# A minibinder for a DUF4360 protein, edit by edit

The target, a DUF4360 domain-containing protein from Pseudonocardiaceae: MITTMLALAVALSMQTPTATAADEVPAGRVTVHVVTANGSGCPAGSTEVHVADDNSEFTFTHREGYVAKVGPGADPTDIRKNCQLSLDVRVPSGFTFGIVRAEYSGRISLAAGAQAWQGADYYFQGQTPTARRIHPFTGPQRGDWATADVTDPGSVVYAPCNDHRYFNVNTALRVSAGTSNPQTTASWISMDSPDRNPNGRFRFIWKRC

The starting binder, 69 residues long: QKYSKGEIDVDYKETRKMTPEQIKEMIREQLRANGMEVTENFVNFLFPGIQEDLAEYASQSGDARAAQQ

Computed backbone of the complex, before any changes:
């Protein structure tokens, strides 16, 4: 009777070793703040970030203006837009993080023969990005777009333990009229959220230090 | 929401060693692998963006080395 109560409490506390960082999401506070936002697609103060309540991911949202366009009334420089975010990611003691999946989304309207692409990379301060994934689009296409860049868990680059670094995210949008007629027909791709949906969604993967 | 499946993977270290024509051929190969139409107009649309990305990568790499001096 007394023995059962004692064995249960001790066994539960001792039977569940902490899983590896790849299998565990820390319960402590995770925060993400924009340190800088630079680029033709993301004026300072126009980008929000949010950490999921379960610490599994963070999202960013561009409020307005992240639109690459060609056609009537477009400035010649509107055919490309970019954004560099520098993010301060704070994680619980004893953990560090990498990104295993990056999702992007926005809206698109391409005339037949028009072309667009969306590209992104990310890296930690003091390092350089190793690769960019580019997602091309061809017209005709209208509506929502979404892309996902998945990193094999064994290839994830983690933030250094015990050496805090900003997390940098570089995004870009491009559009071309291609074989469409830009004197009569507009084509564009955007990564902003008039409907408040996130434009980026970054899934954490965790490692113990 | 359905995710676009077409992608071009640009490894910066490997791609910076390539000539412009080698980069364009890499673009053609990856467009074909994604089942996308390969036209020179589309290749010439994608190529300048990759060149700019490579230049940015080289600038970041050079700045990191210079800062160590």
């Amino acid at each position: 009777m007394i023995t059962t109560m004692l064995a249960l409490a001790v066994a539960l506390s001792m039977q569940t070793p902490t899983a590896t960082a790849a299998d565990e999401v820390p319960a402590g506070r995770v925060t993400v703040h924009v340190v800088t936002a630079n680029g033709s697609g993301c004026p300072a103060g126009s980008t929000e970030v949010h950490v999921a309540d379960d610490n599994s991911e963070f999202t960013f949202t561009h409020r307005e203006g992240y639109v690459a366009k060609v056609g009537p009334g477009a400035d010649p420089t509107d055919i490309r837009k970019n954004c560099q975010l520098s993010l301060d990611v704070r994680v619980p003691s004893g953990f560090t993080f990498g990104i295993v999946r990056a999702e992007y989304s926005g809206r698109i309207s391409l005339a037949a023969g028009a072309q667009a692409w969306q590209g992104a990379d990310y890296y930690f301060q003091g390092q350089t990005p190793t690769a960019r994934r580019i997602h091309p689009f061809t017209g005709p296409q209208r509506g929502d777009w979404a892309t996902a860049d998945v990193t094999d868990p064994g290839s994830v680059v983690y933030a250094p333990c015990n050496d805090h670094r900003y997390f940098n995210v570089n995004t870009a949008l491009r559009v071309s009229a291609g074989t469409s007629n830009p004197q009569t027909t507009a084509s564009w791709i955007s990564m902003d959220s008039p409907d408040r949906n996130p434009n980026g969604r970054f899934r954490f993967i965790w490692k113990r230090c | 929401q359905k995710y676009s499946k077409g992608e071009i993977d640009v490894d910066y270290k490997e791609t910076r060693k390539m000539t412009p024509e080698q980069i364009k051929e890499m673009i053609r190969e990856q467009l074909r692998a994604n089942g996308m139409e390969v036209t020179e107009n589309f290749v010439n649309f994608l190529f300048p963006g990759i060149q700019e990305d490579l230049a940015e990568y080289a600038s970041q790499s050079g700045d990191a080395r210079a800062a160590q001096q």

The site is mostly β-strand. The binder's first strand pairs with the target's R132 and I134, and its N-terminal loop reaches E103 and A146. Its third helix lies across the target's W117 and I134, near the charged R80, R132 and R174.

Every structure and binding verdict here comes from computation, and none from measurement. Each variant is compared with the parent, the best design up to that point.

## The paired strand and its flanks

We begin with I8F. The binder's I8 makes a backbone hydrogen bond with the target's I134. Is this variant a better binder, a worse one, or equivalent?

Prediction: a far worse binder. The backbone bond survives, and the binder's V10 and Y57 even gain packing, so the contacts do not explain the loss. A rigid ring may fit this strand position less well than branched isoleucine.

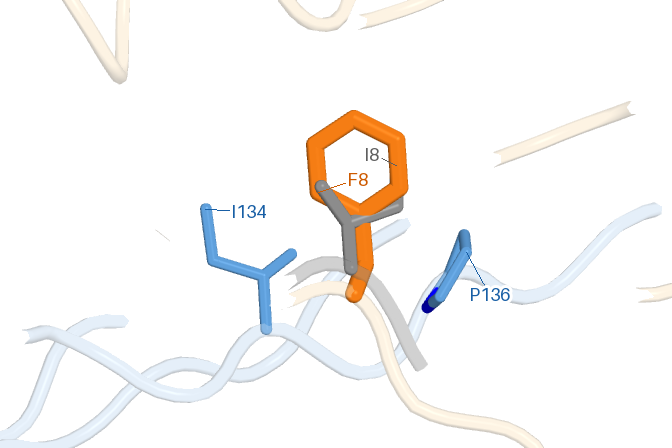
The I8F edit near the target's I134 and P136, with the old side chain gray, the new one orange and target residues blue. Throughout, dashed lines are the polar contacts of just the one model drawn; some don't hold up in repeat predictions, and the text doesn't count them.

Next come Y12F and E52K together. The binder's Y12 hydrogen-bonds to the target's D121 and packs along P129 to R132, while E52 forms salt bridges with the target's R80 and R174. Is the interaction likely to be reinforced?

Prediction: no, likely undermined. F12 keeps the packing but has no hydroxyl for D121, and K52 replaces two salt bridges with a positive charge near R80. Either change could be costly, and this variant cannot separate them.

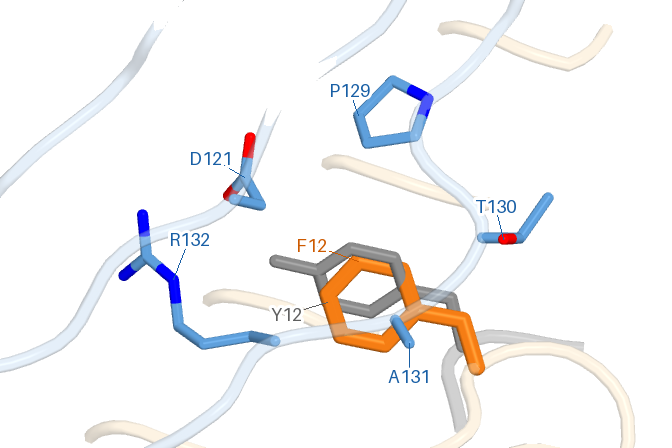
Y12F with the target's D121 and P129 to R132.

Consider D9T. The binder's D9 only grazes the target's A131, R132 and R133. In which direction, if any, does binding move?

Prediction: upward, binding improves. T9 touches the same residues just as lightly, so no new contact accounts for the gain. Threonine favors β-strands more than aspartate does and may steady the pairing. D9T joins the parent.

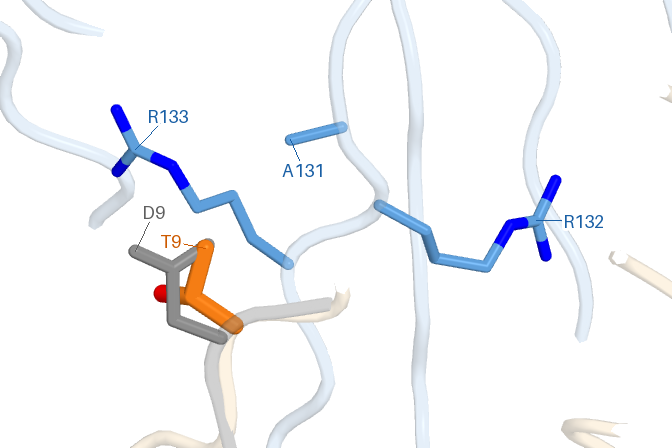
D9T beside the target's A131, R132 and R133.

Now take G6Y, in the loop before the strand. The binder's G6 hydrogen-bonds through its backbone to the target's H135. What happens to predicted affinity?

Prediction: it rises. Y6 keeps that bond and packs against the target's P136, while the binder's Q60 gains a hydrogen bond to the target's Y123. Aromatic rings stack well on proline, so the added packing is a plausible cause. The parent now carries D9T and G6Y.

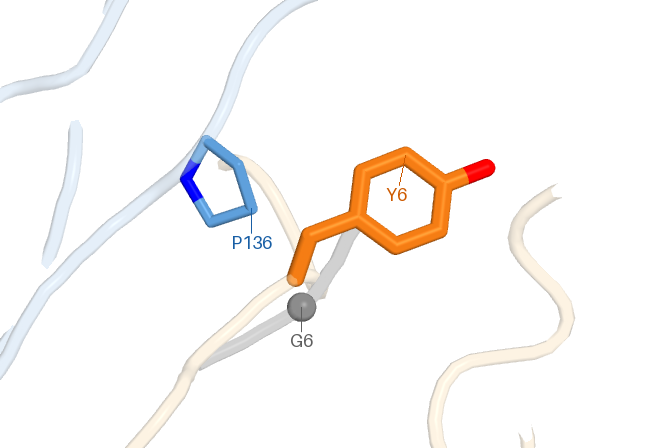
G6Y beside the target's P136.

Here is Y12F alone. In this parent, Y12 hydrogen-bonds to both D121 and R132 on the target and packs on D121 and P129 to R132. Is it true that the edit would impair recognition?

Prediction: true, recognition is impaired. F12 retains the packing and a backbone bond to T130, but both side-chain hydrogen bonds go, and the binder's Y57 leaves the target's T128 and P129. With nothing replacing it, the hydroxyl seems to be missed.

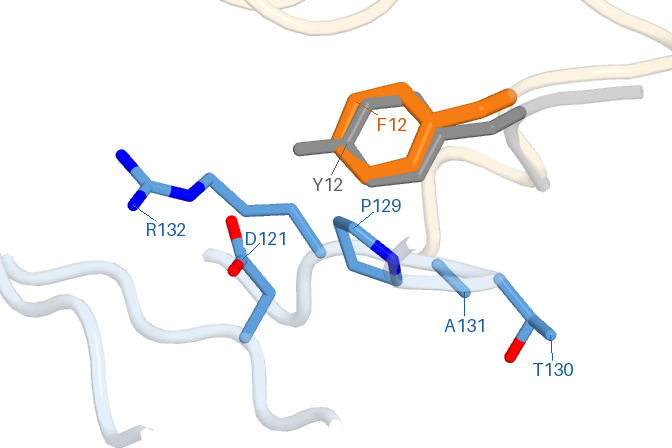
Y12F among the target's D121, P129, T130, A131 and R132.

## The N-terminal loop

Turn to S4P. The binder's S4 shares a backbone hydrogen bond with the target's A146. Better binder, worse binder, or equivalent?

Prediction: a worse binder. P4 merely brushes A146, and the bond is gone, although the binder's Y3 adds packing on the target's A148. Proline has no amide hydrogen and restricts the backbone, either of which could spoil this pairing.

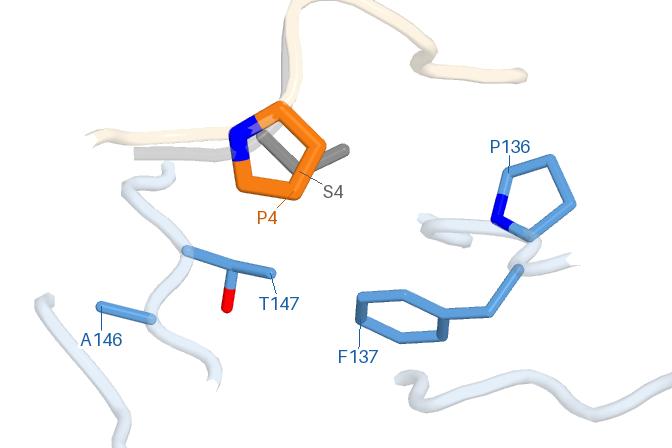
S4P near the target's P136, F137, A146 and T147.

One residue earlier comes Y3K. The binder's Y3 hydrogen-bonds to the target's E103 and packs on E103, A146 and T147. Is lysine likely to reinforce the interaction?

Prediction: no, likely undermined, and severely. Lysine could in principle pair with E103, yet K3 finds no lasting contact, and S4 also loses its bond to A146. The tyrosine probably holds this stretch of loop against the target.

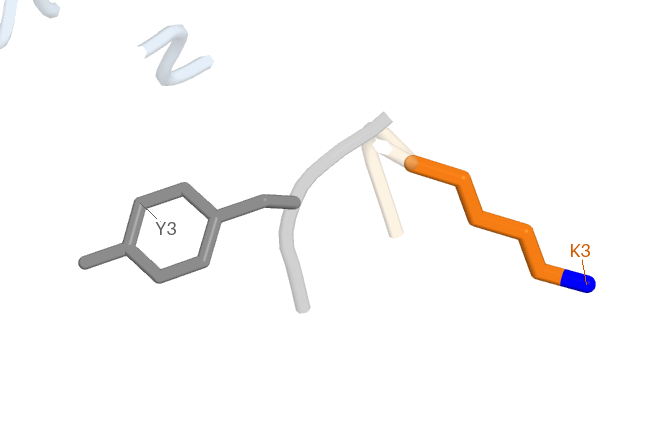
Y3K, with the old binder laid onto the new pose.

## The third helix and the sheet beneath it

The next edit is I50F. The binder's I50 packs on the target's I134. Which way does binding go, if it moves at all?

Prediction: downward, binding deteriorates sharply. F50 still packs on I134, so the contacts leave the drop unexplained. The space between helix and sheet may be too tight for a ring.

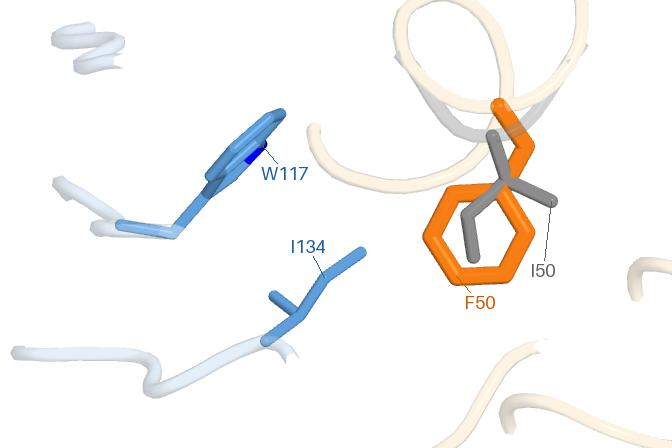
I50F with the target's W117 and I134.

Further along is E56A. The binder's E56 lies just within reach of the target's Q84 and N170. How does predicted affinity respond?

Prediction: it holds about steady. A56 makes no persistent contact, while the binder's Q60 adds contacts with the target's Y123, Q127 and T128. The glutamate apparently contributes little, and the parent stays as it is.

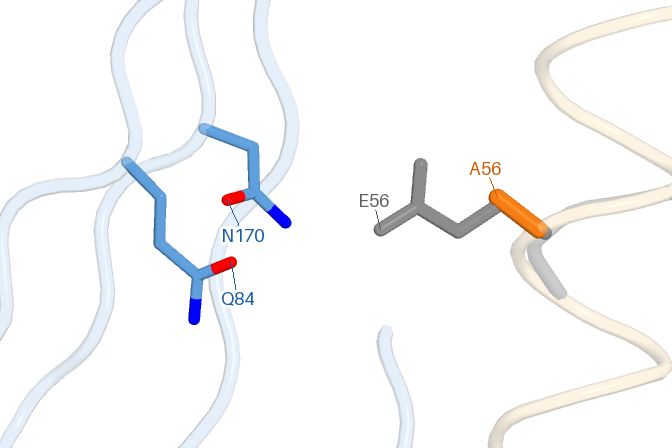
E56A near the target's Q84 and N170.

Beside it, try Y57H. The binder's Y57 packs on the target's loop residues T128 and P129. Would recognition be impaired?

Prediction: no, recognition stays about the same. H57 preserves the packing and adds a hydrogen bond to the backbone of P129, while Q60 loses its bond to Y123. These changes may offset each other. The parent keeps Y57.

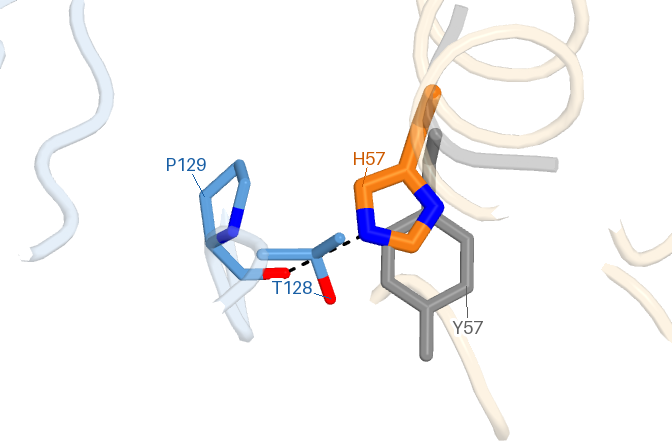
Y57H beside the target's T128 and P129.

Now combine I8Y and I50W. Both isoleucines meet the target's I134, I8 through its backbone and I50 by packing. Is the result better, worse, or equivalent?

Prediction: a worse binder. Y8 keeps the backbone bond and packs on I134, but W50 leaves I134 and only skims the target's R132. The binder shifts, and its D53 takes over the salt bridges to R80 and R174 from E52. Crowding is a reasonable guess, though neither edit can be singled out.

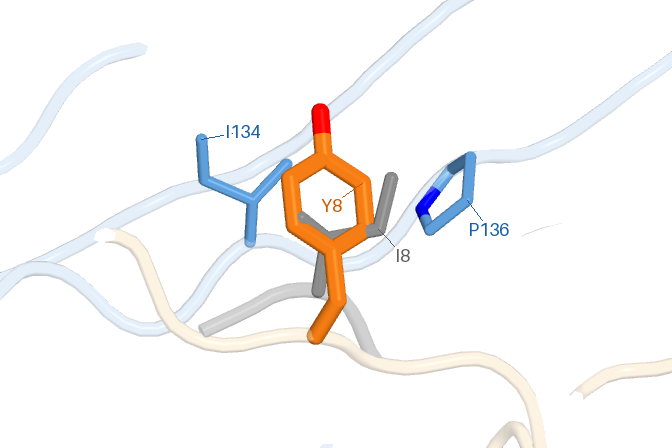
I8Y near the target's I134 and P136.

Consider F45G. The binder's F45 packs broadly, on the target's Q115 to W117 and R174 to S176. Is the interaction likely to be reinforced?

Prediction: no, likely left much as it is. G45 makes only glancing contact with Q115 and W117, Y12 loses its hydrogen bond to R132, and Y57 leaves T128. The contacts cannot explain why this costs so little; evidently a broad contact need not be essential. The parent retains F45.

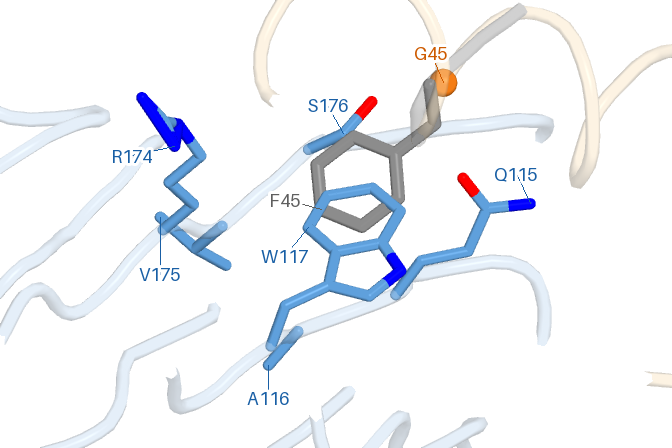
F45G with the target's Q115 to W117 and R174 to S176.

Its neighbor gives us L46H. The binder's L46 packs on the target's W117. In which direction does binding change, if any?

Prediction: steeply downward. H46 packs on the target's P136 instead. The binder's D53 and E56 gain salt bridges to R80, but Y12 loses its backbone bond to T130 and its packing on T130 and A131. A polar ring probably suits this hydrophobic spot poorly and disturbs contacts well beyond it.

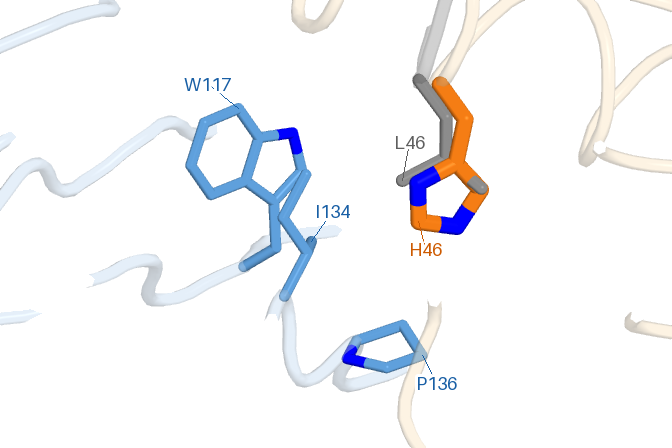
L46H among the target's W117, I134 and P136.

## Charged and aromatic contacts across the site

Take E7R with D11N. The binder's E7 packs on the target's R133 and H135 and forms a salt bridge with R133, but sits near the like-charged D149. The binder's D11 scarcely reaches the target's T130 and A131. What becomes of predicted affinity?

Prediction: it is essentially unchanged. R7 pairs with D149 but now faces the positive R133, apparently trading one attraction and repulsion for another. N11 remains peripheral, and Y12 loses its hydrogen bond to R132. Neither edit is kept.

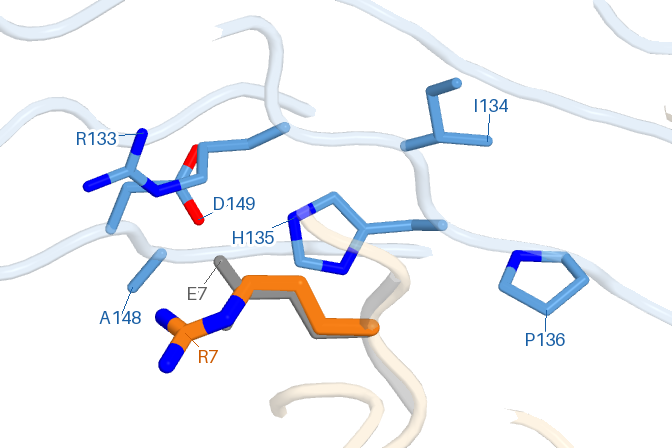
E7R with the target's R133 to P136, A148 and D149.

Now try F45Y, which adds a hydroxyl to the ring resting on the target's Q115 to W117 and R174 to S176. Is it true that this would impair recognition?

Prediction: true, and greatly. Y45 loses contact with R174 and V175, and Q60 loses its bond to Y123. Since glycine is tolerated here, lost packing alone is a poor explanation. More likely the hydroxyl lacks room or a hydrogen-bond partner.

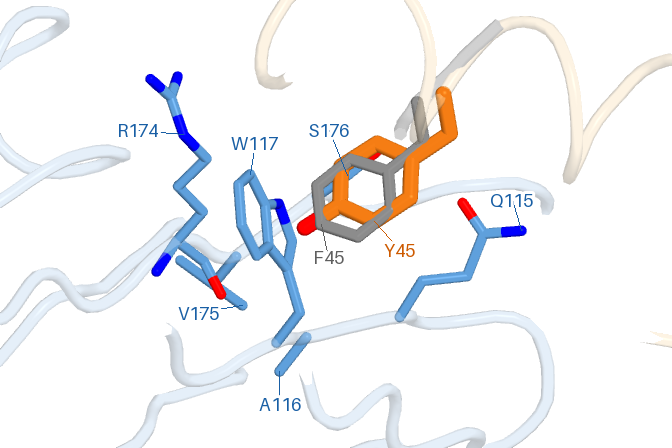
F45Y against the target's Q115 to W117 and R174 to S176.

Next is Y12E. The binder's Y12 hydrogen-bonds to the target's D121 and R132 and packs along P129 to R132. Better, worse, or equivalent?

Prediction: a far worse binder. E12 keeps no stable contact, not even the backbone bond to T130, and the binder's Y57 and Q60 lose contacts too. Losing the ring and bringing a negative charge near D121 probably both hurt.

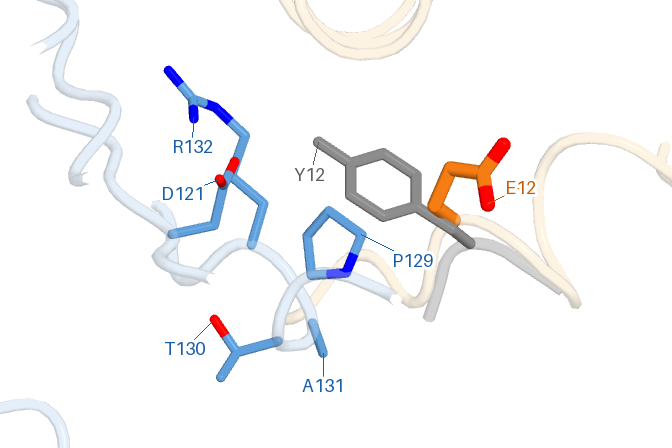
Y12E with the target's D121 and P129 to R132.

Now pair Y12F with D53R. Y12 hydrogen-bonds to the target's D121 and R132, and the binder's D53 packs on R132 and forms a salt bridge with it. Is the interaction likely to be reinforced?

Prediction: yes, likely reinforced. F12 keeps the ring's packing and the backbone bond. R53 forms a salt bridge with D121 and packs on R132 and N170, despite sharing the charge of R132. Y12F alone is unfavorable in this same parent, so D53R makes the difference, probably by giving D121 a new partner. D53R is untested alongside Y12. Both edits are kept.

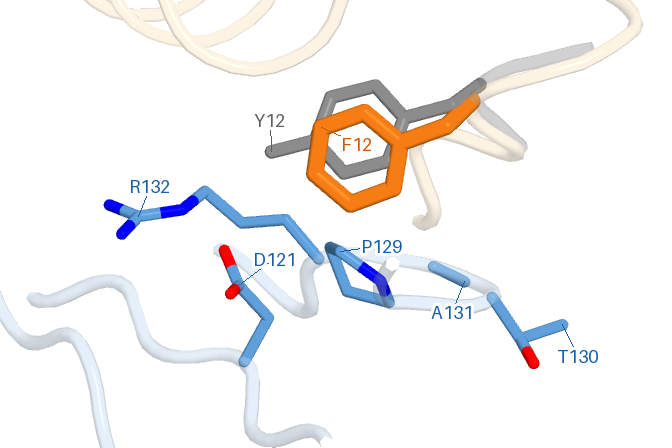
Y12F beside the target's D121 and P129 to R132.

## The whole interface

The best design carries G6Y, D9T, Y12F and D53R. It is predicted to bind far better than the start, and its interface is modelled with confidence.

Its sequence: QKYSKYEITVDFKETRKMTPEQIKEMIREQLRANGMEVTENFVNFLFPGIQERLAEYASQSGDARAAQQ

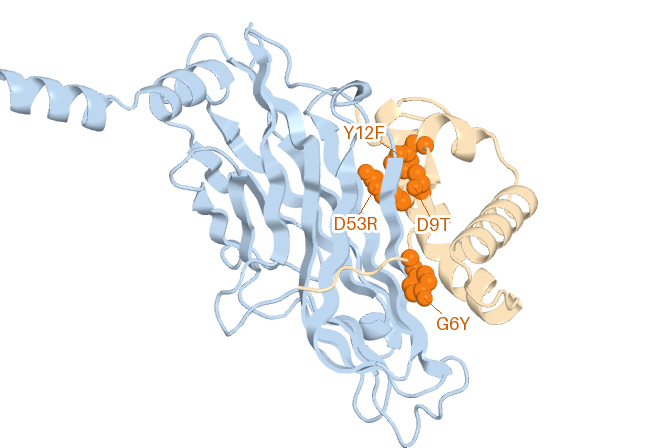
The final complex, with the target pale blue, the binder pale orange and side chains that differ from the start as orange spheres.

What does this target want? The predictions favor a binder strand paired with the target's R132 and I134, with isoleucine at binder position 8 and threonine at 9. In the preceding loop they favor tyrosine at 3 against E103, a residue at 4 that can bond to the A146 backbone, and tyrosine at 6 against P136.

They also favor an aromatic ring at binder position 12 and a partner for the target's D121, with F12 plus R53 the best combination tried. On the third helix, aliphatic L46 and I50 suit the target's W117 and I134. The binder's E52 seems worth keeping near R174, though it is never edited alone.

Binder positions 7, 11, 56 and 57 tolerate the edits tried, and 45 accepts phenylalanine or glycine. The predictions argue against lysine at 3, proline at 4, bulky rings at 8 or 50, glutamate at 12, tyrosine at 45 and histidine at 46.